Engineer: This site on a bacterial Rieske domain-containing protein mixes greasy side chains with charged ones and exposed backbone. How does a nanobody cover the first without stranding the polar groups?

Target: MPQEKIPFMSEITGDLPLDDDTPAGYQWHPVCAVQDADDEEPYFGSAAGRDVMVVRQGARIAVFDDRCPHLGSSMVGATVEAGQVECPLHGACFDASSGTVLDGPTTEDLVCHRVRIVNDRVEVALLHLDEPA

Starting nanobody: EVQLVESGGGVVQPGGSLRLSCAASGFTFSDSYMYWYRQAAGIERELIASIFVSGYTLYADSVKGRFTISRDNSENTMYLQMNSLRAEDTGLYYCVKPKGNVIDYTDDDLVWGQGTLVTVSS

Structure prediction before any mutation:
């Protein structure tokens, strides 16, 4: 799945569940209301000082870093179509559930975070080690 | 004991409609997120619709605009109205809930009904 900026679980996020037993070093942070996740474009916000992109992927919600790995630019303006999120700068395409690169100038994945929805709020699991507050 | 019992499946022609129901018991229905999943033969189960406690809904792209999830908290029943059915909609349809009031998209903490069969025959 996602690429590594700091030791994130994102490069393997699909294989480690974050039930009520959050992995060591990770904490849940609110991002937005579930209603903020538009089915036509991502929601851009911040969680614990980290800029994130919330993507509605059909009946599911995913959260990625707000950074295209191509040049490190913000993904603001990205579009979601057919299970893919497209970077607005040079058109890199990523799988909307995993962040895996599918097409474009980059060969690196989006950083993908674990997500939960509690009380109709989207929360993301973030590693607190050496990360900005 | 939590029980989820689906009904309303059957055989229908392409372009037809069906309405599925899920009768729920053994938990506080109004506090729970609820899902519909489906599974075609030999394929992974697919989450096709979610309904939130607030009534907010999410749909897989494959069914968006054709299917409508709804709930009646007074009758502890969830529904799936399926319109404009296609051959690829054939499969077992499951009423599903997460454990507790949390959605985390893992299958480990889900409660499943027995399924109701929908067949769209050309």
């Amino acid at each position: 799945m996602p690429q590594e900026k700091i030791p994130f679980m994102s490069e393997i996020t699909g294989d480690l569940p974050l039930d009520d037993d959050t992995p060591a070093g990770y904490q849940w942070h609110p991002v937005c209301a579930v209603q903020d996740a538009d089915d036509e474009e991502p929601y851009f916000g911040s969680a614990a000082g980290r800029d994130v992109m919330v993507v509605r992927q059909g009946a599911r919600i995913a959260v990625f870093d707000d950074r295209c790995p191509h040049l490190g630019s913000s993904m603001v303006g990205a579009t979601v179509e057919a299970g893919q999120v497209e970077c607005p700068l040079h058109g890199a395409c990523f799988d909307a559930s995993s962040g895996t690169v599918l097409d474009g100038p980059t060969t690196e994945d989006l950083v993908c975070h674990r997500v939960r929805i509690v009380n109709d709020r989207v929360e993301v699991a973030l590693l607190h080690l050496d990360e900005p507050a | 004991e939590v029980q989820l019992v689906e009904s309303g499946g059957g055989v229908v022609q392409p372009g037809g409609s069906l309405r599925l129901s899920c009768a729920a018991s053994g938990f506080t229905f109004s506090d729970s997120y609820m899902y519909w999943y489906r599974q075609a033969a030999g394929i992974e189960r697919e989450l096709i619709a979610s309904i939130f406690v607030s009534g907010y809904t999410l749909y897989a792209d494959s069914v968006k605009g054709r299917f409508t999830i709804s709930r009646d908290n007074s009758e502890n029943t969830m529904y799936l109205q399926m319109n404009s059915l296609r051959a690829e909609d054939t499969g077992l349809y499951y009423c599903v809930k997460p454990k507790g009031n949390v959605i985390d998209y893992t299958d480990d903490d889900l409660v499943w009904g027995q399924g109701t069969l929908v067949t769209v025959s050309s």

Analyst: Every structure and binding effect here is computed, not measured. Numbering runs sequentially along each chain, with no antibody scheme. Each round is compared with the parent sequence, the best design so far.

Engineer: Start with Y56F+Y105I. Binder Tyr56 in CDR2 lies against target Val34 and Gln35 and hydrogen-bonds to Ala37 and Arg56. Binder Tyr105 in CDR3 contacts target Arg60 and Ile61, bonding to the latter's backbone. My colleague expects poorer binding. Do you agree?

Analyst: Yes, far poorer is predicted. No reliable pose emerges. Losing both hydroxyls may matter, but neither replacement is isolated.

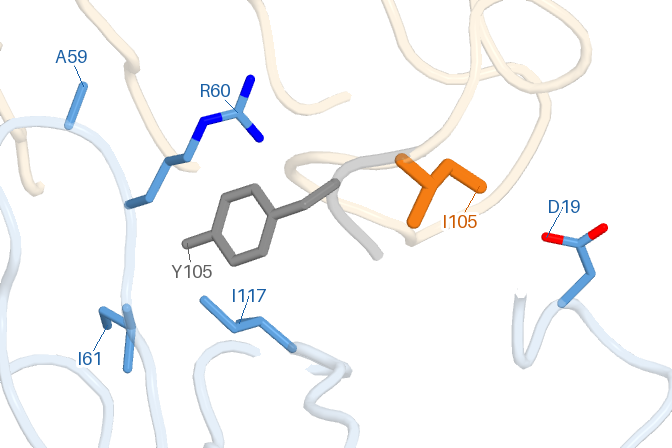
Y105I overlaid on the earlier pose near target Arg60 and Ile61, with the old side chain gray, the new orange and target residues blue. Throughout, dashed lines are the polar contacts of just the one model drawn; the text follows the consensus of the predictions, so the two can differ.

Engineer: Might Y56L alone, giving up that tyrosine's hydrogen bonds, bind more poorly?

Analyst: Yes, poorer binding is expected. The placement is uncertain, so perhaps this parent sequence relies on those bonds.

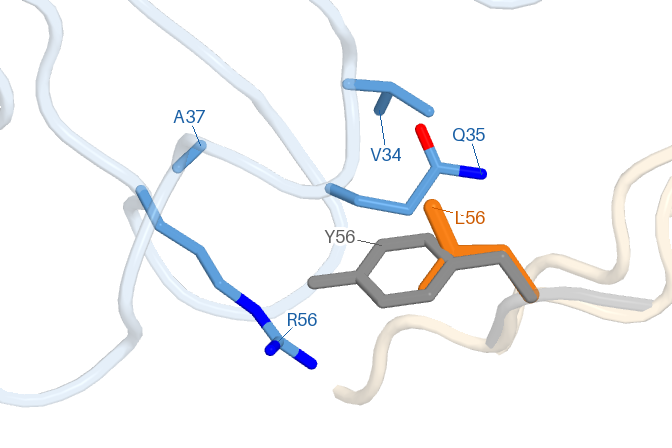
Y56L overlaid on the earlier pose near target Val34, Gln35, Ala37 and Arg56.

Engineer: Y56H+L58W also changes binder Leu58, which touches target Arg56, Ala59 and Ile61. How does it rank?

Analyst: The parent sequence is predicted to bind far more strongly. The variant has no dependable pose. Tryptophan may crowd the site, or histidine may substitute badly.

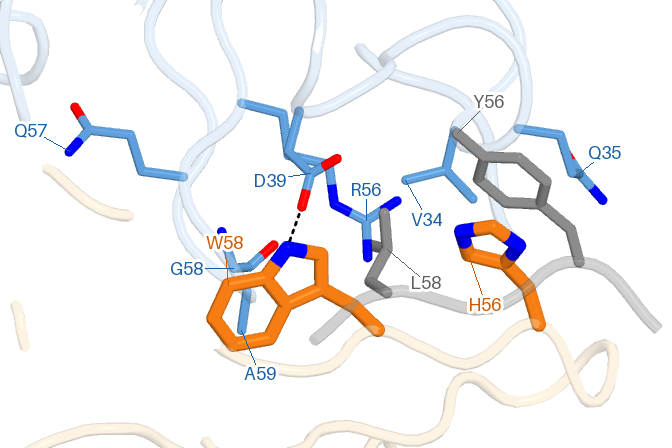
Y56H+L58W with target Val34, Gln35, Arg56 and Ala59.

Engineer: Binder Tyr33 in CDR1 rests on target Ile117 and hydrogen-bonds to Asn119 and Asp120. Does Y33N enhance affinity?

Analyst: Yes, predicted affinity rises, and Y33N is carried forward. Asn33 bonds to the backbone of target Ile117. The binder shifts, bringing its Asn101 against target Leu18 while losing some contacts, including its Tyr56 bond to target Arg56. The smaller residue may allow a better overall seating.

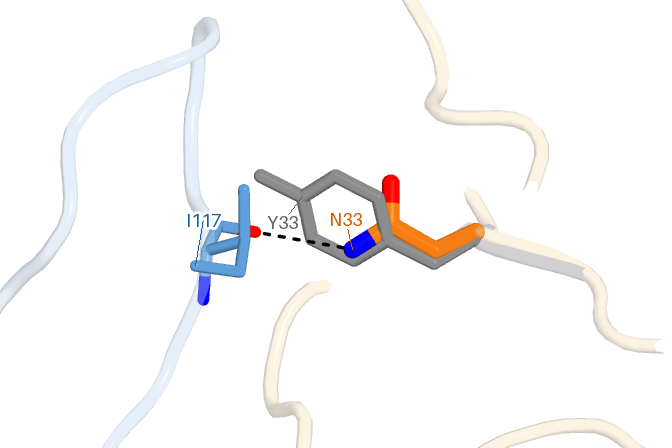
Y33N beside target Ile117, with the old binder overlaid on the new pose.

Engineer: In CDR3, Gly100 now grazes target Leu18, and binder Tyr105 grazes target Val115. Briefly, G100V+Y105E and binding?

Analyst: Greatly impaired, by prediction, with no trustworthy pose. Lost glycine flexibility or a charge replacing the ring could be responsible.

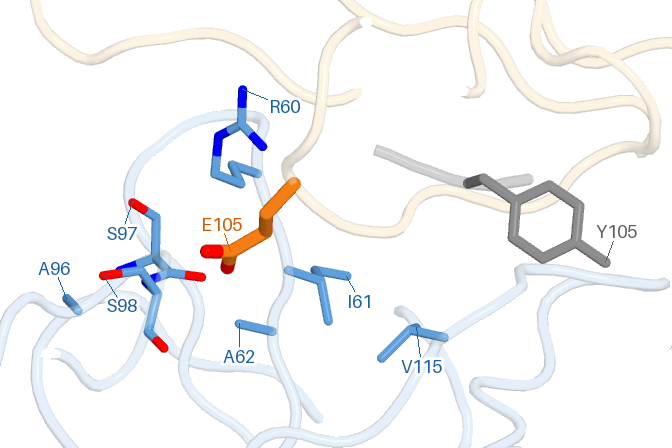
Y105E overlaid on the earlier pose near target Arg60, Ile61 and Val115.

Engineer: Y59I+N101F changes binder Tyr59, lightly touching target Arg56, Gly58 and Ala59, and binder Asn101, against target Leu18. Is my colleague justified in expecting weaker binding?

Analyst: Yes, it is predicted to be much weaker. Without a credible pose, contacts cannot say which replacement is responsible.

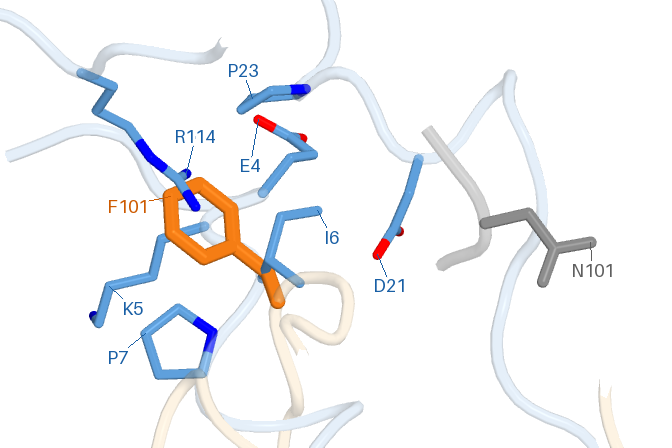
N101F overlaid on the earlier pose near target Ile6, Asp21 and Arg114.

Engineer: Might N101Y alone, at that contact with target Leu18, weaken binding?

Analyst: Yes, weaker binding is expected. Yet in a shifted pose, Tyr101 touches target Leu18, Arg116 and Val118, and its backbone bonds to Asp21 and Ile117. The added contacts do not explain the loss.

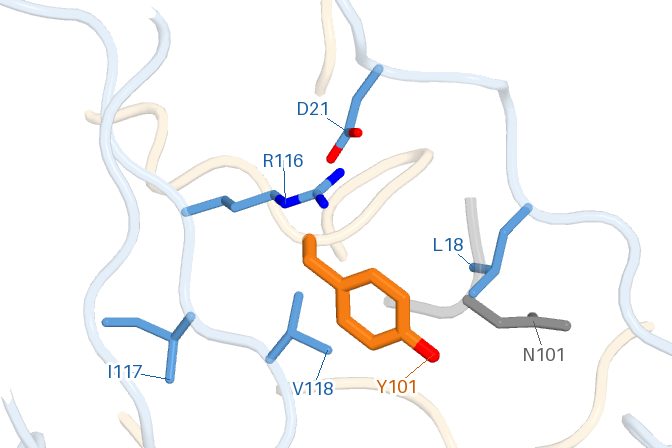
N101Y with target Leu18, Arg116 and Val118, the old binder overlaid on the new pose.

Engineer: Rank G100N, replacing the glycine that skims target Leu18, against the parent sequence.

Analyst: The parent sequence is modelled as stronger. Asn100 bonds to the backbone of target Asp19, but the binder moves, losing its Ser50 bond to target Ala59 and its Asn101 contact with target Leu18. That trade may be unfavorable.

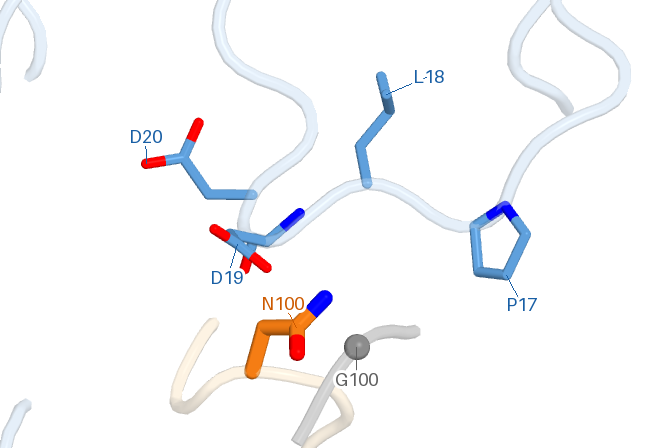
G100N with target Leu18 and Asp19.

Engineer: Binder Asp109 in CDR3 forms a salt bridge with target Arg114. Does D109F enhance affinity?

Analyst: Yes, computed affinity improves, and D109F joins Y33N. Phe109 has no lasting target contact, but the pose shifts. Binder Ile103 gains target Ile61 and Val115, and binder Tyr56 gains target Asp120, while other CDR2 packing is lost. The benefit is probably indirect.

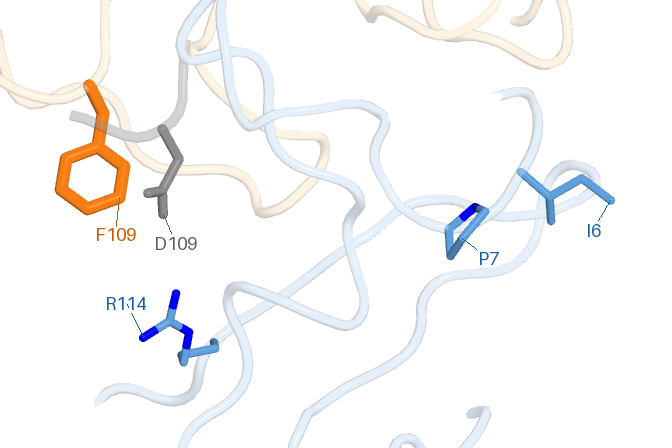
D109F with target Ile6, Pro7 and Arg114.

Engineer: Binder Phe27 has no steady target partner, and binder Tyr59 pairs backbones with target Ala59. Briefly, F27H+Y59I and binding?

Analyst: Severely impaired in the prediction, with no reliable placement. Either ring might support the binder's own loop shape.

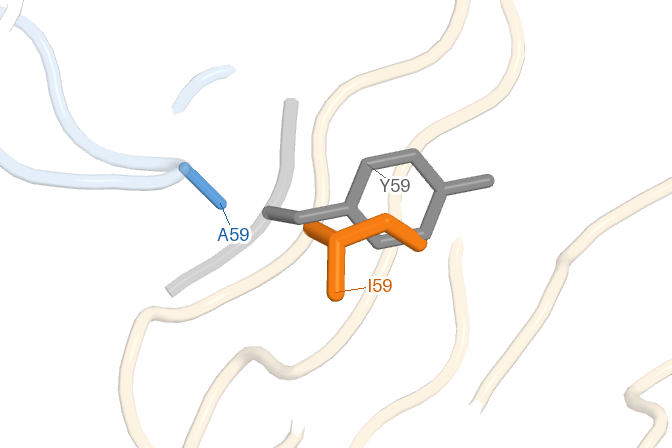
Y59I beside target Ala59.

Engineer: Binder Tyr56 now lies against target Val34, Gln35 and Asp120. My colleague thinks Y56R binds more poorly. Your opinion?

Analyst: The prediction agrees, by a wide margin, and gives no settled pose. Despite the nearby aspartate, a flexible, charged side chain may suit this valine-containing patch badly.

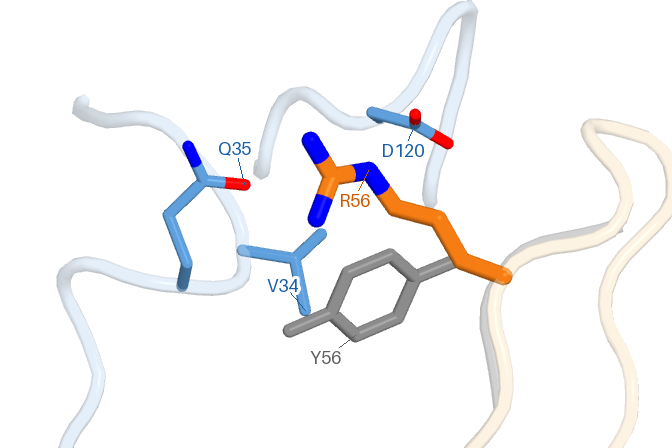
Y56R overlaid on the earlier pose near target Val34, Gln35 and Asp120.

Engineer: Binder Asn101 brushes target Val115 and Arg116, while binder Tyr105 leans on target Arg60 and bonds to Ile61's backbone. Might N101Q+Y105F bind more poorly?

Analyst: Yes, far poorer binding is expected. Both replacements are conservative, yet no convincing pose remains. The missing hydroxyl is one possible cause.

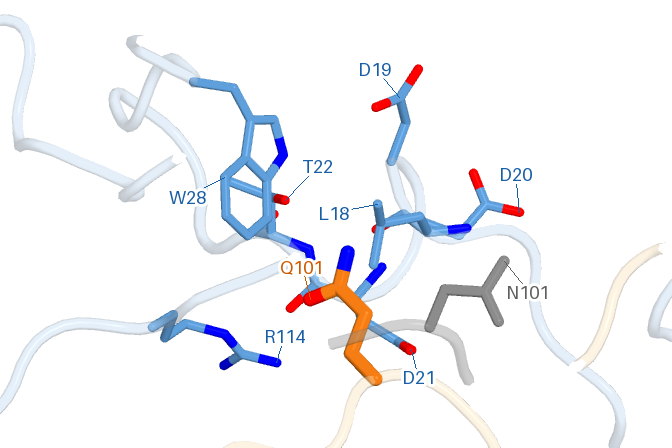
N101Q overlaid on the earlier pose near target Leu18, Trp28 and Arg114.

Engineer: Y56L+N101R changes that same asparagine and the tyrosine on target Val34, Gln35 and Asp120. Which ranks higher, variant or parent sequence?

Analyst: The parent sequence, by predicted binding. Leu56 keeps target Val34 and Asp120 but loses Gln35, and binder Arg101 makes only glancing contacts. The arginine may bring charge without a firm partner, though its effect is not isolated.

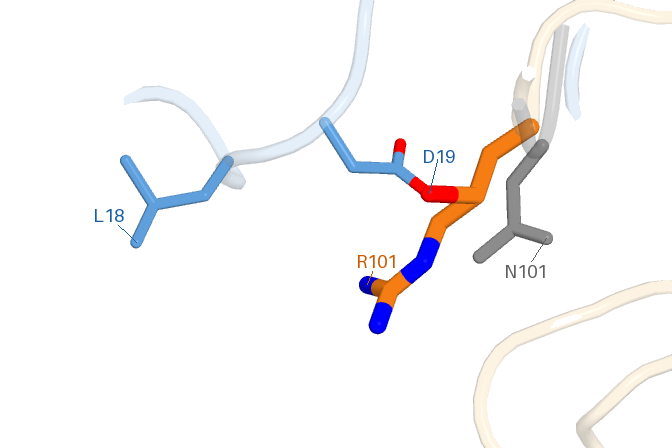
N101R with target Leu18 and Asp19.

Engineer: Does Y105F alone, at the tyrosine holding target Arg60 and Ile61, enhance affinity?

Analyst: No, predicted affinity falls sharply. Phe105 touches both but cannot make the backbone hydrogen bond. The pose shifts, and binder Val102 and Ile103 lose contacts. Since only the hydroxyl is removed, it probably anchors CDR3.

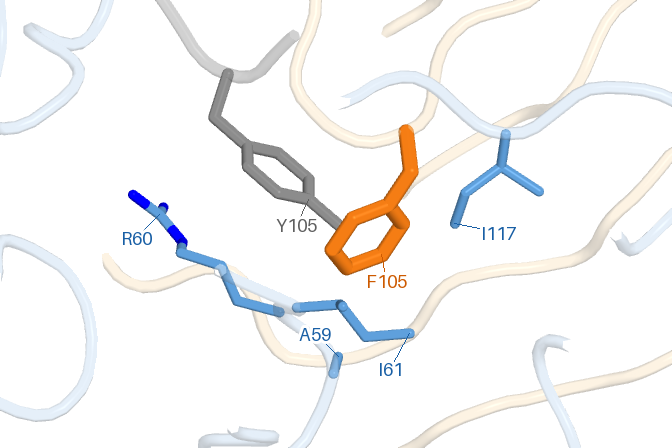
Y105F with target Arg60 and Ile61, the old binder overlaid on the new pose.

Engineer: Binder Asn33 now lacks a steady contact, and Tyr56 still covers target Val34, Gln35 and Asp120. Briefly, N33Y+Y56L and binding?

Analyst: A predicted improvement, so both are kept, undoing Y33N. Tyr33 rests on target Ile117 and bonds to its backbone. Binder Leu56 retains all three partners, and binder Leu58 gains target Val34. Neither replacement earns sole credit, and the earlier rounds suggest both positions depend on context.

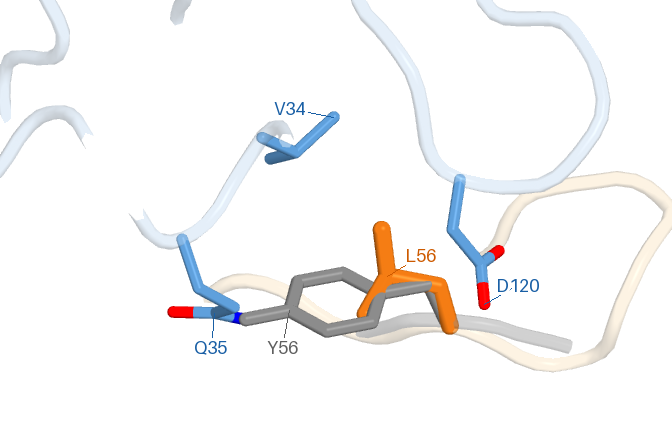
Y56L with target Val34, Gln35 and Asp120, the old binder overlaid on the new pose.

Engineer: Binder Ser32 has no stable contact, and Thr57 just reaches target Gln35. Does S32Y+T57A bind more poorly, as my colleague suspects?

Analyst: No, it is predicted to bind more strongly, and both are kept. Tyr32 only grazes target Leu16, and binder Ala57 has no steady partner, so contacts leave the gain unexplained.

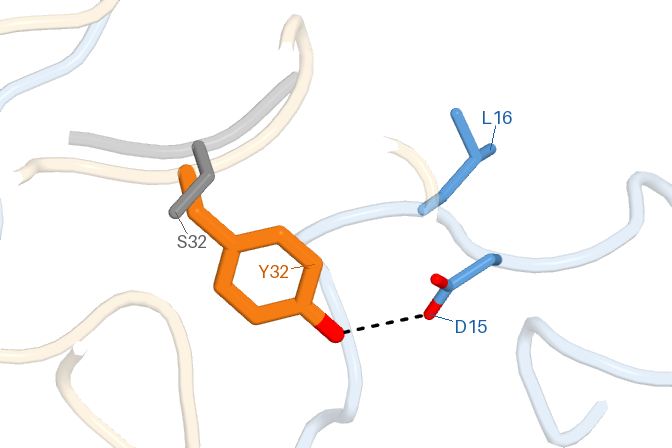
S32Y with target Asp15 and Leu16.

Engineer: Which design is best overall?

Analyst: The one carrying S32Y+Y56L+T57A+D109F. It is predicted to bind far better than the start, with a confidently modelled interface.

Its sequence: EVQLVESGGGVVQPGGSLRLSCAASGFTFSDYYMYWYRQAAGIERELIASIFVSGLALYADSVKGRFTISRDNSENTMYLQMNSLRAEDTGLYYCVKPKGNVIDYTDDFLVWGQGTLVTVSS

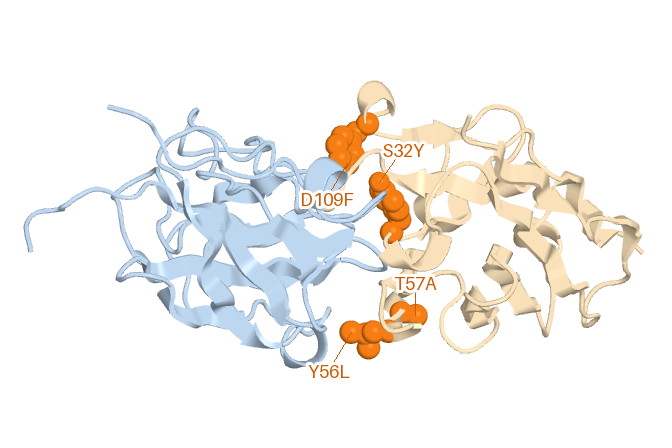
The whole final complex, with the target pale blue, the binder pale orange and side chains differing from the start as orange spheres.

Engineer: What does this target want from a binder?

Analyst: The predictions favor hydrophobic packing secured by hydrogen bonds to the target's backbone. The clearest case is binder Tyr105, whose hydroxyl reaches target Ile61. Binder Tyr33 and Ile103 each combine packing with a backbone bond, at target Ile117 and Val115 respectively, while binder Ser50 and Tyr59 bond to target Ala59. Binder Leu56 and Leu58 cover target Val34, and binder position 56 suits leucine or tyrosine depending on context.

On the binder, the predictions also favor phenylalanine over aspartate at 109, and Tyr32 together with Ala57. They disfavor arginine at 56, asparagine at 100, tyrosine at 101 and loss of the hydroxyl at 105.